# Tuning a minibinder against a DUF3304 protein

The target is a DUF3304 domain-containing protein from Rhodocyclales. Its binding site spans several strands and their adjoining loops, mixing aromatic, nonpolar and charged side chains.

Target sequence: MTTFNTRTTCGRMFMALILSVGISACGAGEPQSVGLTEIAYNYSQESFAWVKVNGKTVGTALEAVVPGAVGGGGSMCCFMLPVGTKQVEVYFEPAEGDGYTLTATIEKWWPDLAHYGVVHILPGRKVVMQVTPSAPLPRKDLLEAQQRALGLPVGTLFQMWSAGPRERIDGKE

Starting binder, 75 residues: MILTDDTVFTKKEMKKILFAFNGILKVLQAINPENTENTSEFNSLAFKPGDKGKMTVKDAKRLLDILIRYAEESQ

Co-folded model of the target and the binder:
Amino acid sequence: MTTFNTRTTCGRMFMALILSVGISACGAGEPQSVGLTEIAYNYSQESFAWVKVNGKTVGTALEAVVPGAVGGGGSMCCFMLPVGTKQVEVYFEPAEGDGYTLTATIEKWWPDLAHYGVVHILPGRKVVMQVTPSAPLPRKDLLEAQQRALGLPVGTLFQMWSAGPRERIDGKE
Amino acid sequence: MILTDDTVFTKKEMKKILFAFNGILKVLQAINPENTENTSEFNSLAFKPGDKGKMTVKDAKRLLDILIRYAEESQ
């Protein structure tokens, strides 16, 4: 028997103790990240060749809209969002001009209701993000606020809208 | 410039390609909205050049092949 075997046996025992402690610590936590279906809505007069959240594309070929309107972008593919994230960096590559980065606040969200990551691109180079349990429609409050600010008729094309910050469906926090 | 599969488009060319192909996709979606599988595959592949900040001829060919398949399945 060699000193090498004694080291290996001691290392395995130490690793077992570490794994036991680690298992206990890991068993207390929530998932580290959630996978989201990405959707981007454009309320602005800029067209974007692509838009990235934390380096990951969430929309491509997002066409500009007339003032007071909203357009939808294509969606699909996974975007991983760490649990507890409150803001993200959003990179915009416009159809014309140089790319730029903005910080988007993520409205309050819950990991067990997290299925869609929704980016709302607003006039004046503003951006917000929400995380929703269901496939979202455009935000009525964002659209109507823009319409009022421009002195336009207030109204929407849809009967259903994404709410603002999403309450839990069952009322739990 | 010699066009091979590994040839990289300029950023301006990439942007033009993305808008053109998405325009075609929107026409196909209006004609055959039931074909959600090709829409999903197109978007998945269109996001990869955006992630990399570049598009190759191979990337554009893959996107175009999806649009052709979508059109063929809409006849």

All structures and binding outcomes here are computed predictions, not measurements. Each variant is compared with the working design, the best binder up to that point.

## G50W

Binder Gly50, in helix 2, makes a backbone hydrogen bond to target Lys52. Might a tryptophan here be expected to bind more poorly?

Result: Yes, poorer binding is expected. The new ring rests on target Thr60, but binder Phe47 loses its contacts with target Thr57 and Val58. The added bulk probably displaces its neighbours. Glycine stays.

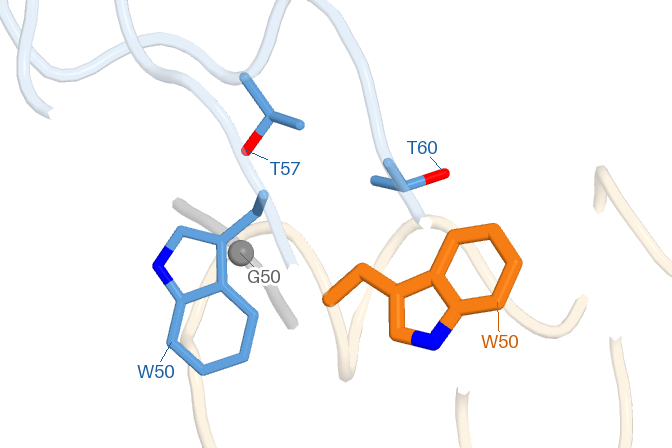
G50W beside target Trp50, Thr57 and Thr60, with the old side chain gray, the new one orange and target residues blue. Here and below, any dashes link polar atoms that lie close in one sampled model; the description keeps to bonds found in a majority of the models.

## G53E

Binder Gly53 sits in a loop and only grazes target Trp50. Is complex formation favoured or disfavoured by G53E?

Result: Favoured, in the prediction. Glu53 lies against target Trp50 and forms a salt bridge with target Lys52. These gains apparently outweigh the like charge of nearby target Glu93. G53E joins the working design.

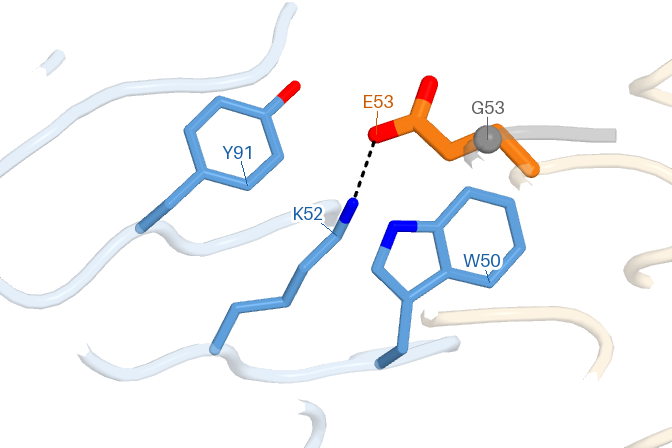
G53E with target Trp50, Lys52 and Tyr91.

## E53W

Tryptophan replaces binder Glu53, the loop's link to target Trp50 and Lys52. Would you class predicted binding as increased, decreased or unchanged?

Result: Decreased, greatly. Trp53 finds no stable partner, and binder Asp51 loses its salt bridge to target Lys56 and a backbone hydrogen bond to target Thr57. A large neutral ring cannot pair charges and may also unsettle the adjacent segment. Glu53 stays.

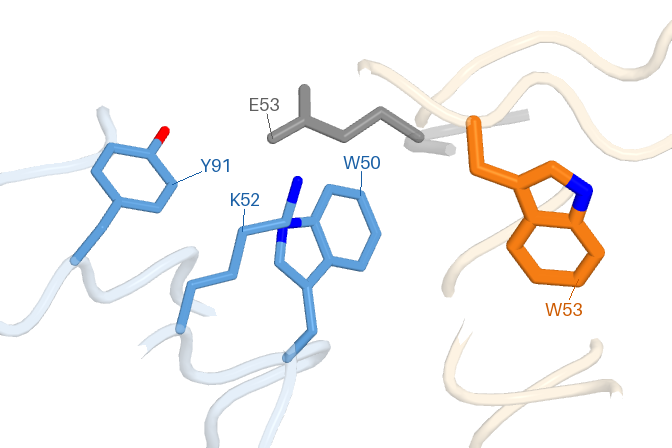
E53W near target Trp50, Lys52 and Tyr91.

## L18F/G50D/D51E/E53K

Binder Leu18, in helix 1, touches target Trp50. The binder's Gly50 and Glu53 engage target Lys52, while its Asp51 bonds to target Lys56 and Thr57. Put plainly, does swapping all four help or harm?

Result: It harms predicted binding severely. Phe18 still meets target Trp50, but Asp50 only brushes target Lys52, and Glu51 and Lys53 have no lasting contacts. Losing this polar network is a likely cause, though no single swap can be blamed. None is kept.

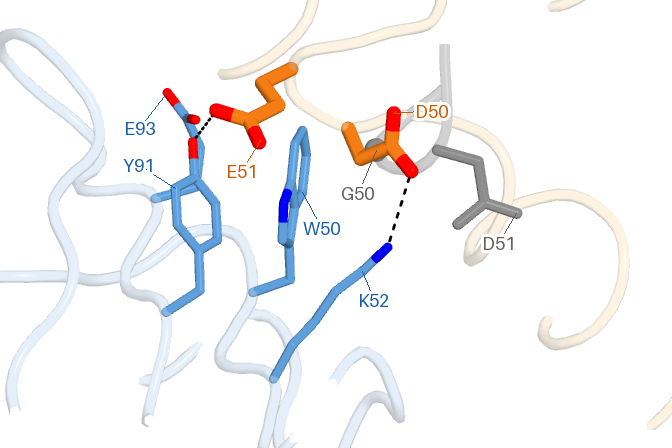
D51E and G50D, with the old binder overlaid on the variant's pose, near target Trp50, Lys52, Tyr91 and Glu93.

## E53A

Alanine trims the binder loop's Glu53, which contacts target Trp50 and Lys52, to a methyl group. Good idea or bad idea for binding?

Result: Bad idea; predicted binding drops sharply. Ala53 still touches target Trp50, but the salt bridge is gone. This suggests that packing alone is not enough and that the charge supplies much of glutamate's value. Glu53 remains.

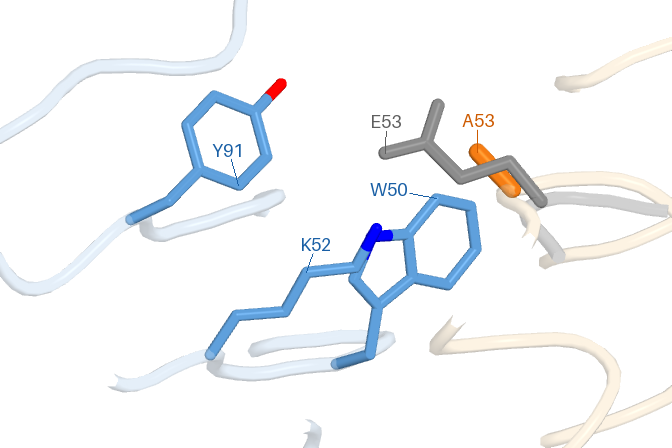
E53A alongside target Trp50, Lys52 and Tyr91.

## K15F

Binder Lys15, in helix 1, lies against target Ala49 and Ala95, pairs with target Glu93 and hydrogen-bonds to the backbone of target Pro94. Does K15F cost us anything?

Result: Yes, a great deal of predicted binding is lost. Phe15 reaches target Ser47, Phe48, Ala61 and Ala95 but makes neither polar bond. Binder Phe19 loses target Ser47 and Phe48, and binder Leu18 loses target Trp50, so the ring seems to disrupt existing packing too. Lys15 stays.

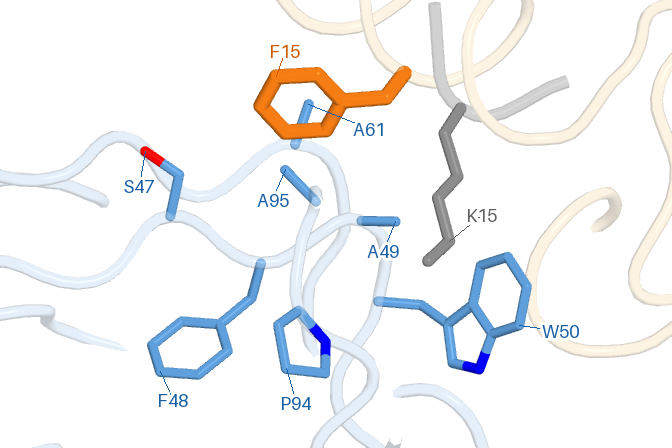
K15F among target Ser47, Phe48, Ala49, Ala61, Pro94 and Ala95.

## K11R

Binder Lys11, in helix 1, touches target Trp50 and forms a salt bridge with target Glu93. Might the arginine variant be expected to bind more poorly?

Result: No; predicted binding is similar. Arg11 keeps both interactions, so either long, positive side chain appears to serve. The working design retains lysine.

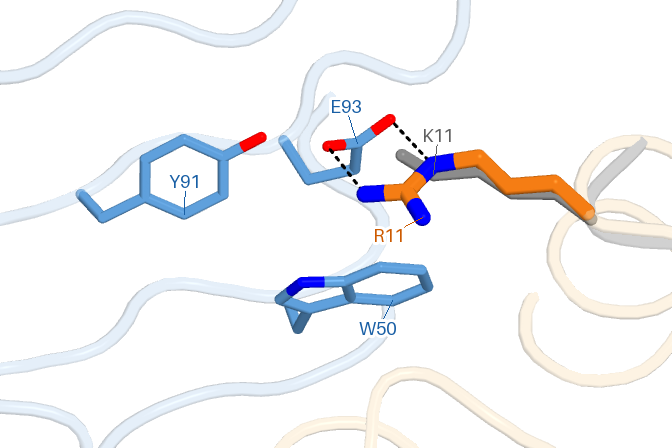
K11R with target Trp50, Tyr91 and Glu93.

## K11Y/L18E/K26F/F47W

In binder helix 1, Lys11 pairs with target Glu93, Leu18 meets target Trp50, and Lys26 has no regular partner. In helix 2, Phe47 covers target Thr57 through Thr60 and Met76. Do these four swaps favour or disfavour complex formation?

Result: They strongly disfavour it in the prediction. No reliable binding arrangement emerges, so contacts cannot explain the loss. Removing a salt bridge and putting charge at a nonpolar contact are both plausible causes. The variant is dropped.

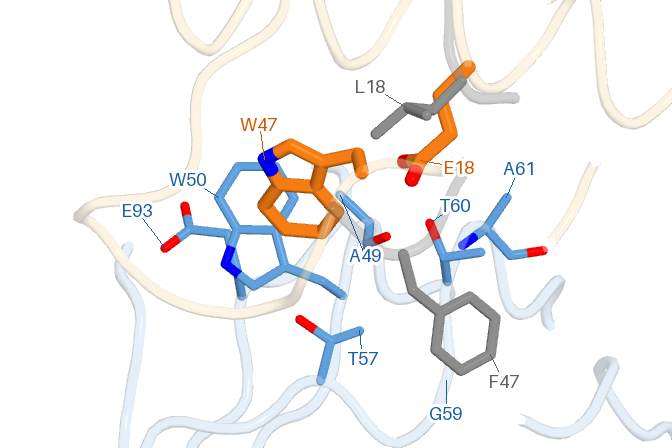
F47W and L18E overlaid on the earlier pose, near target Trp50, Thr57, Gly59 and Thr60.

## F47L

Besides covering target Thr57 through Thr60 and Met76, binder Phe47 makes a backbone hydrogen bond to that Thr57. With leucine here, is binding increased, decreased or unchanged?

Result: Essentially unchanged, as modelled. Leu47 touches just target Thr57 and Met76, while binder Asp51 gains a backbone hydrogen bond to target Lys52. The aromatic ring seems dispensable, but with no clear gain, Phe47 stays.

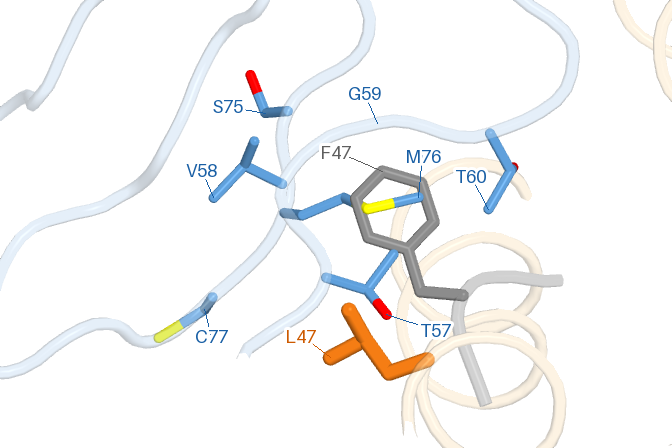
F47L beside target Thr57 through Thr60 and Ser75 through Cys77.

## K11N/K15E/L18V/F47Y

Binder Lys11 and Lys15 both pair with target Glu93. Binder Leu18 rests on target Trp50, and binder Phe47 on the target's Thr57 strand. Simply put, do these swaps help or harm?

Result: They do great harm to predicted binding. The binder adopts a different pose, with Val18 on target Phe158 and Tyr47 in a patch including target Val70, Phe158 and Trp161. Asn11 and Glu15 hold nothing steadily. Losing both positive partners of target Glu93 may release the original site, although the swaps are not separated here. None carries forward.

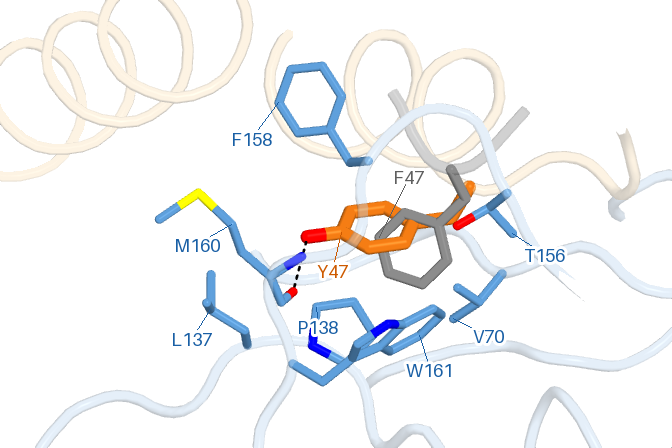
F47Y, with the old binder overlaid on the variant's pose, near target Val70, Pro138, Phe158 and Trp161.

## K26H/N43K/G50E/D51L

On the binder, Lys26 lacks a steady partner, Asn43 skims target Gly74 and Ser75, Gly50 bonds to target Lys52, and Asp51 holds target Lys56 and Thr57. Is this combination a good idea or a bad one?

Result: A bad one; expected binding falls steeply. The binder cannot be placed with confidence, so any explanation is tentative. Leucine cannot reproduce the polar bonds of the Asp51 side chain, but the other swaps may matter too. The working design stands.

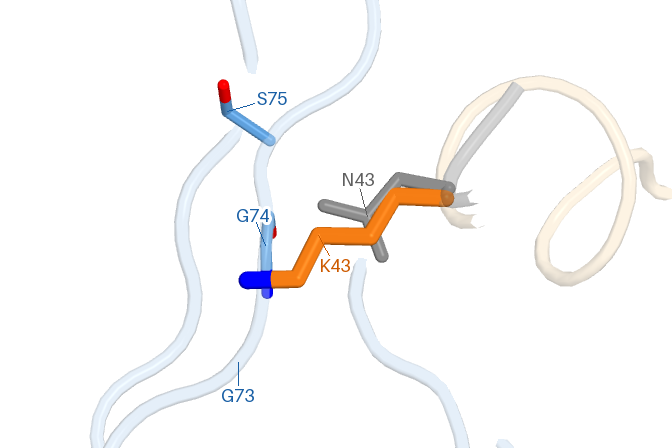
N43K overlaid on the earlier pose, beside target Gly73, Gly74 and Ser75.

## G50A

Binder Gly50 reaches target Lys52 through its backbone alone. Does adding alanine's methyl group cost us any binding?

Result: No, predicted binding improves. Ala50 keeps that hydrogen bond and nestles against target Trp50 and Thr57. Binder Asp51 gains a backbone bond to target Lys52, while binder Phe47 loses one to target Thr57. A methyl probably fills a space too tight for tryptophan, and alanine also generally stabilises helices. G50A joins G53E in the working design.

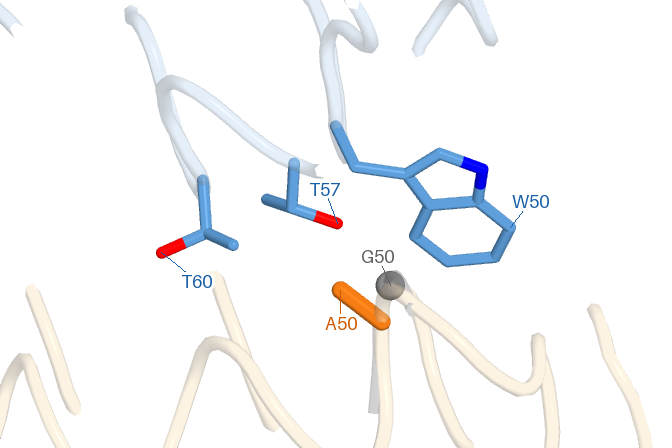
G50A with target Trp50, Thr57 and Thr60.

## L18M/S40V/F47T/E53I

Binder Leu18 and Glu53 both touch target Trp50, and Glu53 also pairs with target Lys52. In binder helix 2, Ser40 has no stable contact, and Phe47 covers the target's Thr57 strand and Met76. Might this variant be expected to bind more poorly?

Result: Yes, far poorer binding is expected. There is no trustworthy pose to inspect. E53A suggests that losing the salt bridge could contribute, but the four effects cannot be disentangled. All are discarded.

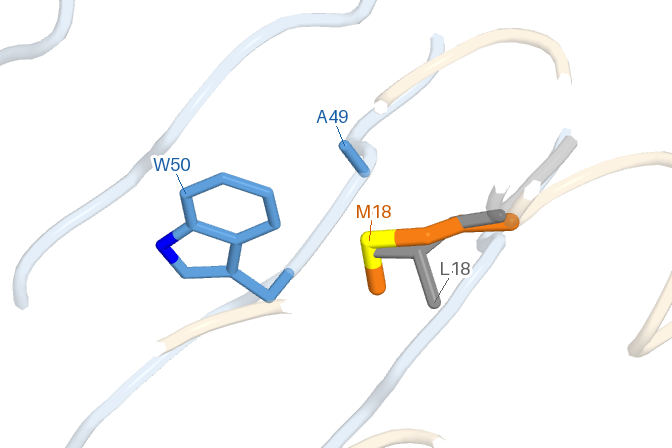
L18M near target Ala49 and Trp50.

## N32D/S40Y/N43R/F47H

Binder Asn32, in a loop, and Ser40 make no steady target contacts. Further along helix 2, Asn43 brushes target Gly74 through Met76, and Phe47 lies across the target's Thr57 strand and Met76. Is complex formation favoured or disfavoured by these swaps?

Result: Favoured, as computed. Tyr40 leans on target Met76, and Arg43 on target Gly74. His47 touches target Thr57, Val58 and Met76 and hydrogen-bonds to the Thr57 backbone, which a phenylalanine side chain cannot do. Asp32 remains unengaged. Broader coverage of the target loop and the new bond may explain the gain, but credit belongs to the set. All four are kept.

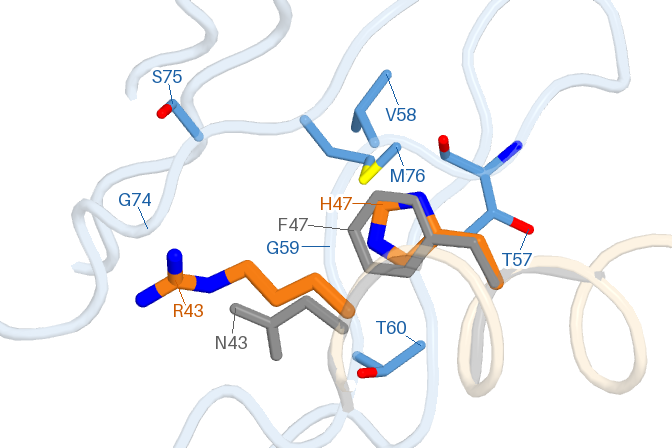
F47H and N43R with target Thr57, Val58, Gly74 and Met76.

## A50K

Binder Ala50 fits against target Trp50 and Thr57, its backbone bonded to target Lys52. Does lysine leave binding increased, decreased or unchanged?

Result: Decreased, by a wide predicted margin. Lys50 keeps those contacts and adds target Thr60, but other binder residues pay. Tyr40 leaves target Met76, Asp51 loses a backbone bond to target Thr57, and Glu53 no longer packs against target Lys52. As with tryptophan, a large side chain seems to disturb the surrounding fit. Ala50 stays.

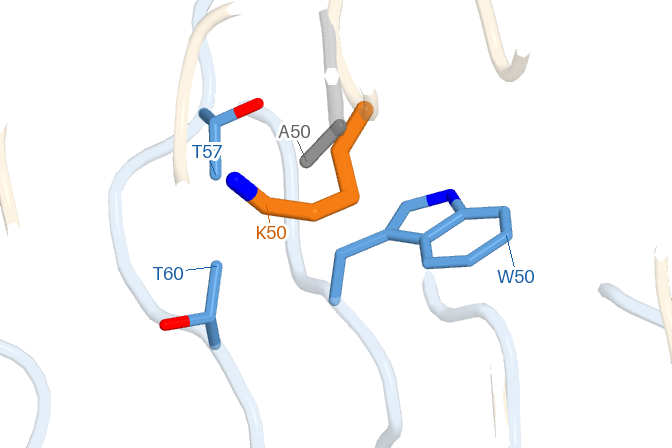
A50K beside target Trp50, Thr57 and Thr60.

## E34D

Binder Glu34 lies in a loop without any lasting target contact. In plain terms, does shortening it to aspartate help or harm?

Result: Neither, really; predicted binding holds. Asp34 keeps the charge and is equally unengaged, which probably explains the indifference. Glu34 is retained.

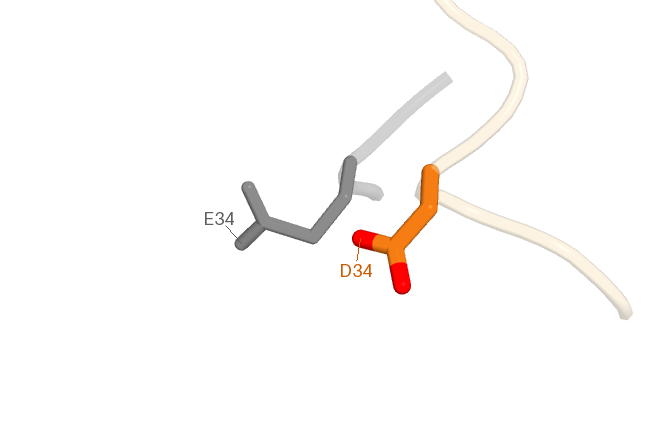
E34D, with no target residue close enough to be drawn.

## The final design and what this target wants

The best design overall carries N32D/S40Y/N43R/F47H/G50A/G53E. It is predicted to bind far better than the start, with a confidently modelled interface.

Final sequence: MILTDDTVFTKKEMKKILFAFNGILKVLQAIDPENTENTYEFRSLAHKPADKEKMTVKDAKRLLDILIRYAEESQ

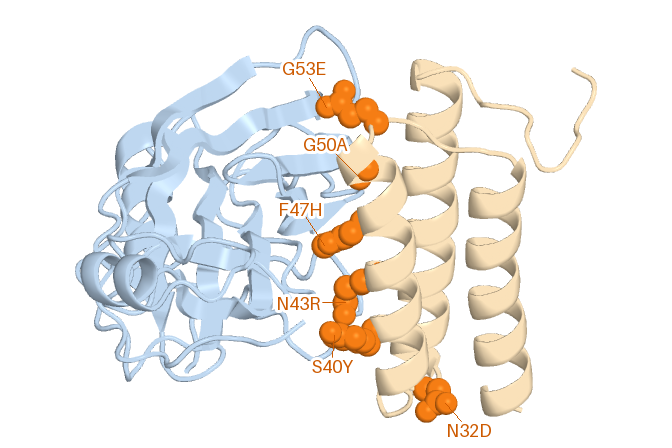
The whole final complex, with the target pale blue, the binder pale orange and side chains that differ from the start as orange spheres.

In binder helix 1, the predictions favour positive side chains facing target Glu93: lysine or arginine at 11 and lysine at 15. Binder Met14 and Leu18 supply nonpolar packing against target Trp50, while binder Phe19 covers the patch around target Phe48, though none of these three is varied alone.

At the end of helix 2 and in the following loop, they favour a small alanine at binder position 50 and glutamate at 53 to pair with target Lys52. Binder Asp51, bonded to target Lys56 and Thr57, looks worth preserving, although it is changed only in combinations. Binder position 47 accepts phenylalanine or leucine, and histidine is favoured there in company with Asp32, Tyr40 and Arg43.

The predictions argue against large side chains at binder position 50, removing the acid at 53, and trading the polar bonds of Lys15 for an aromatic ring.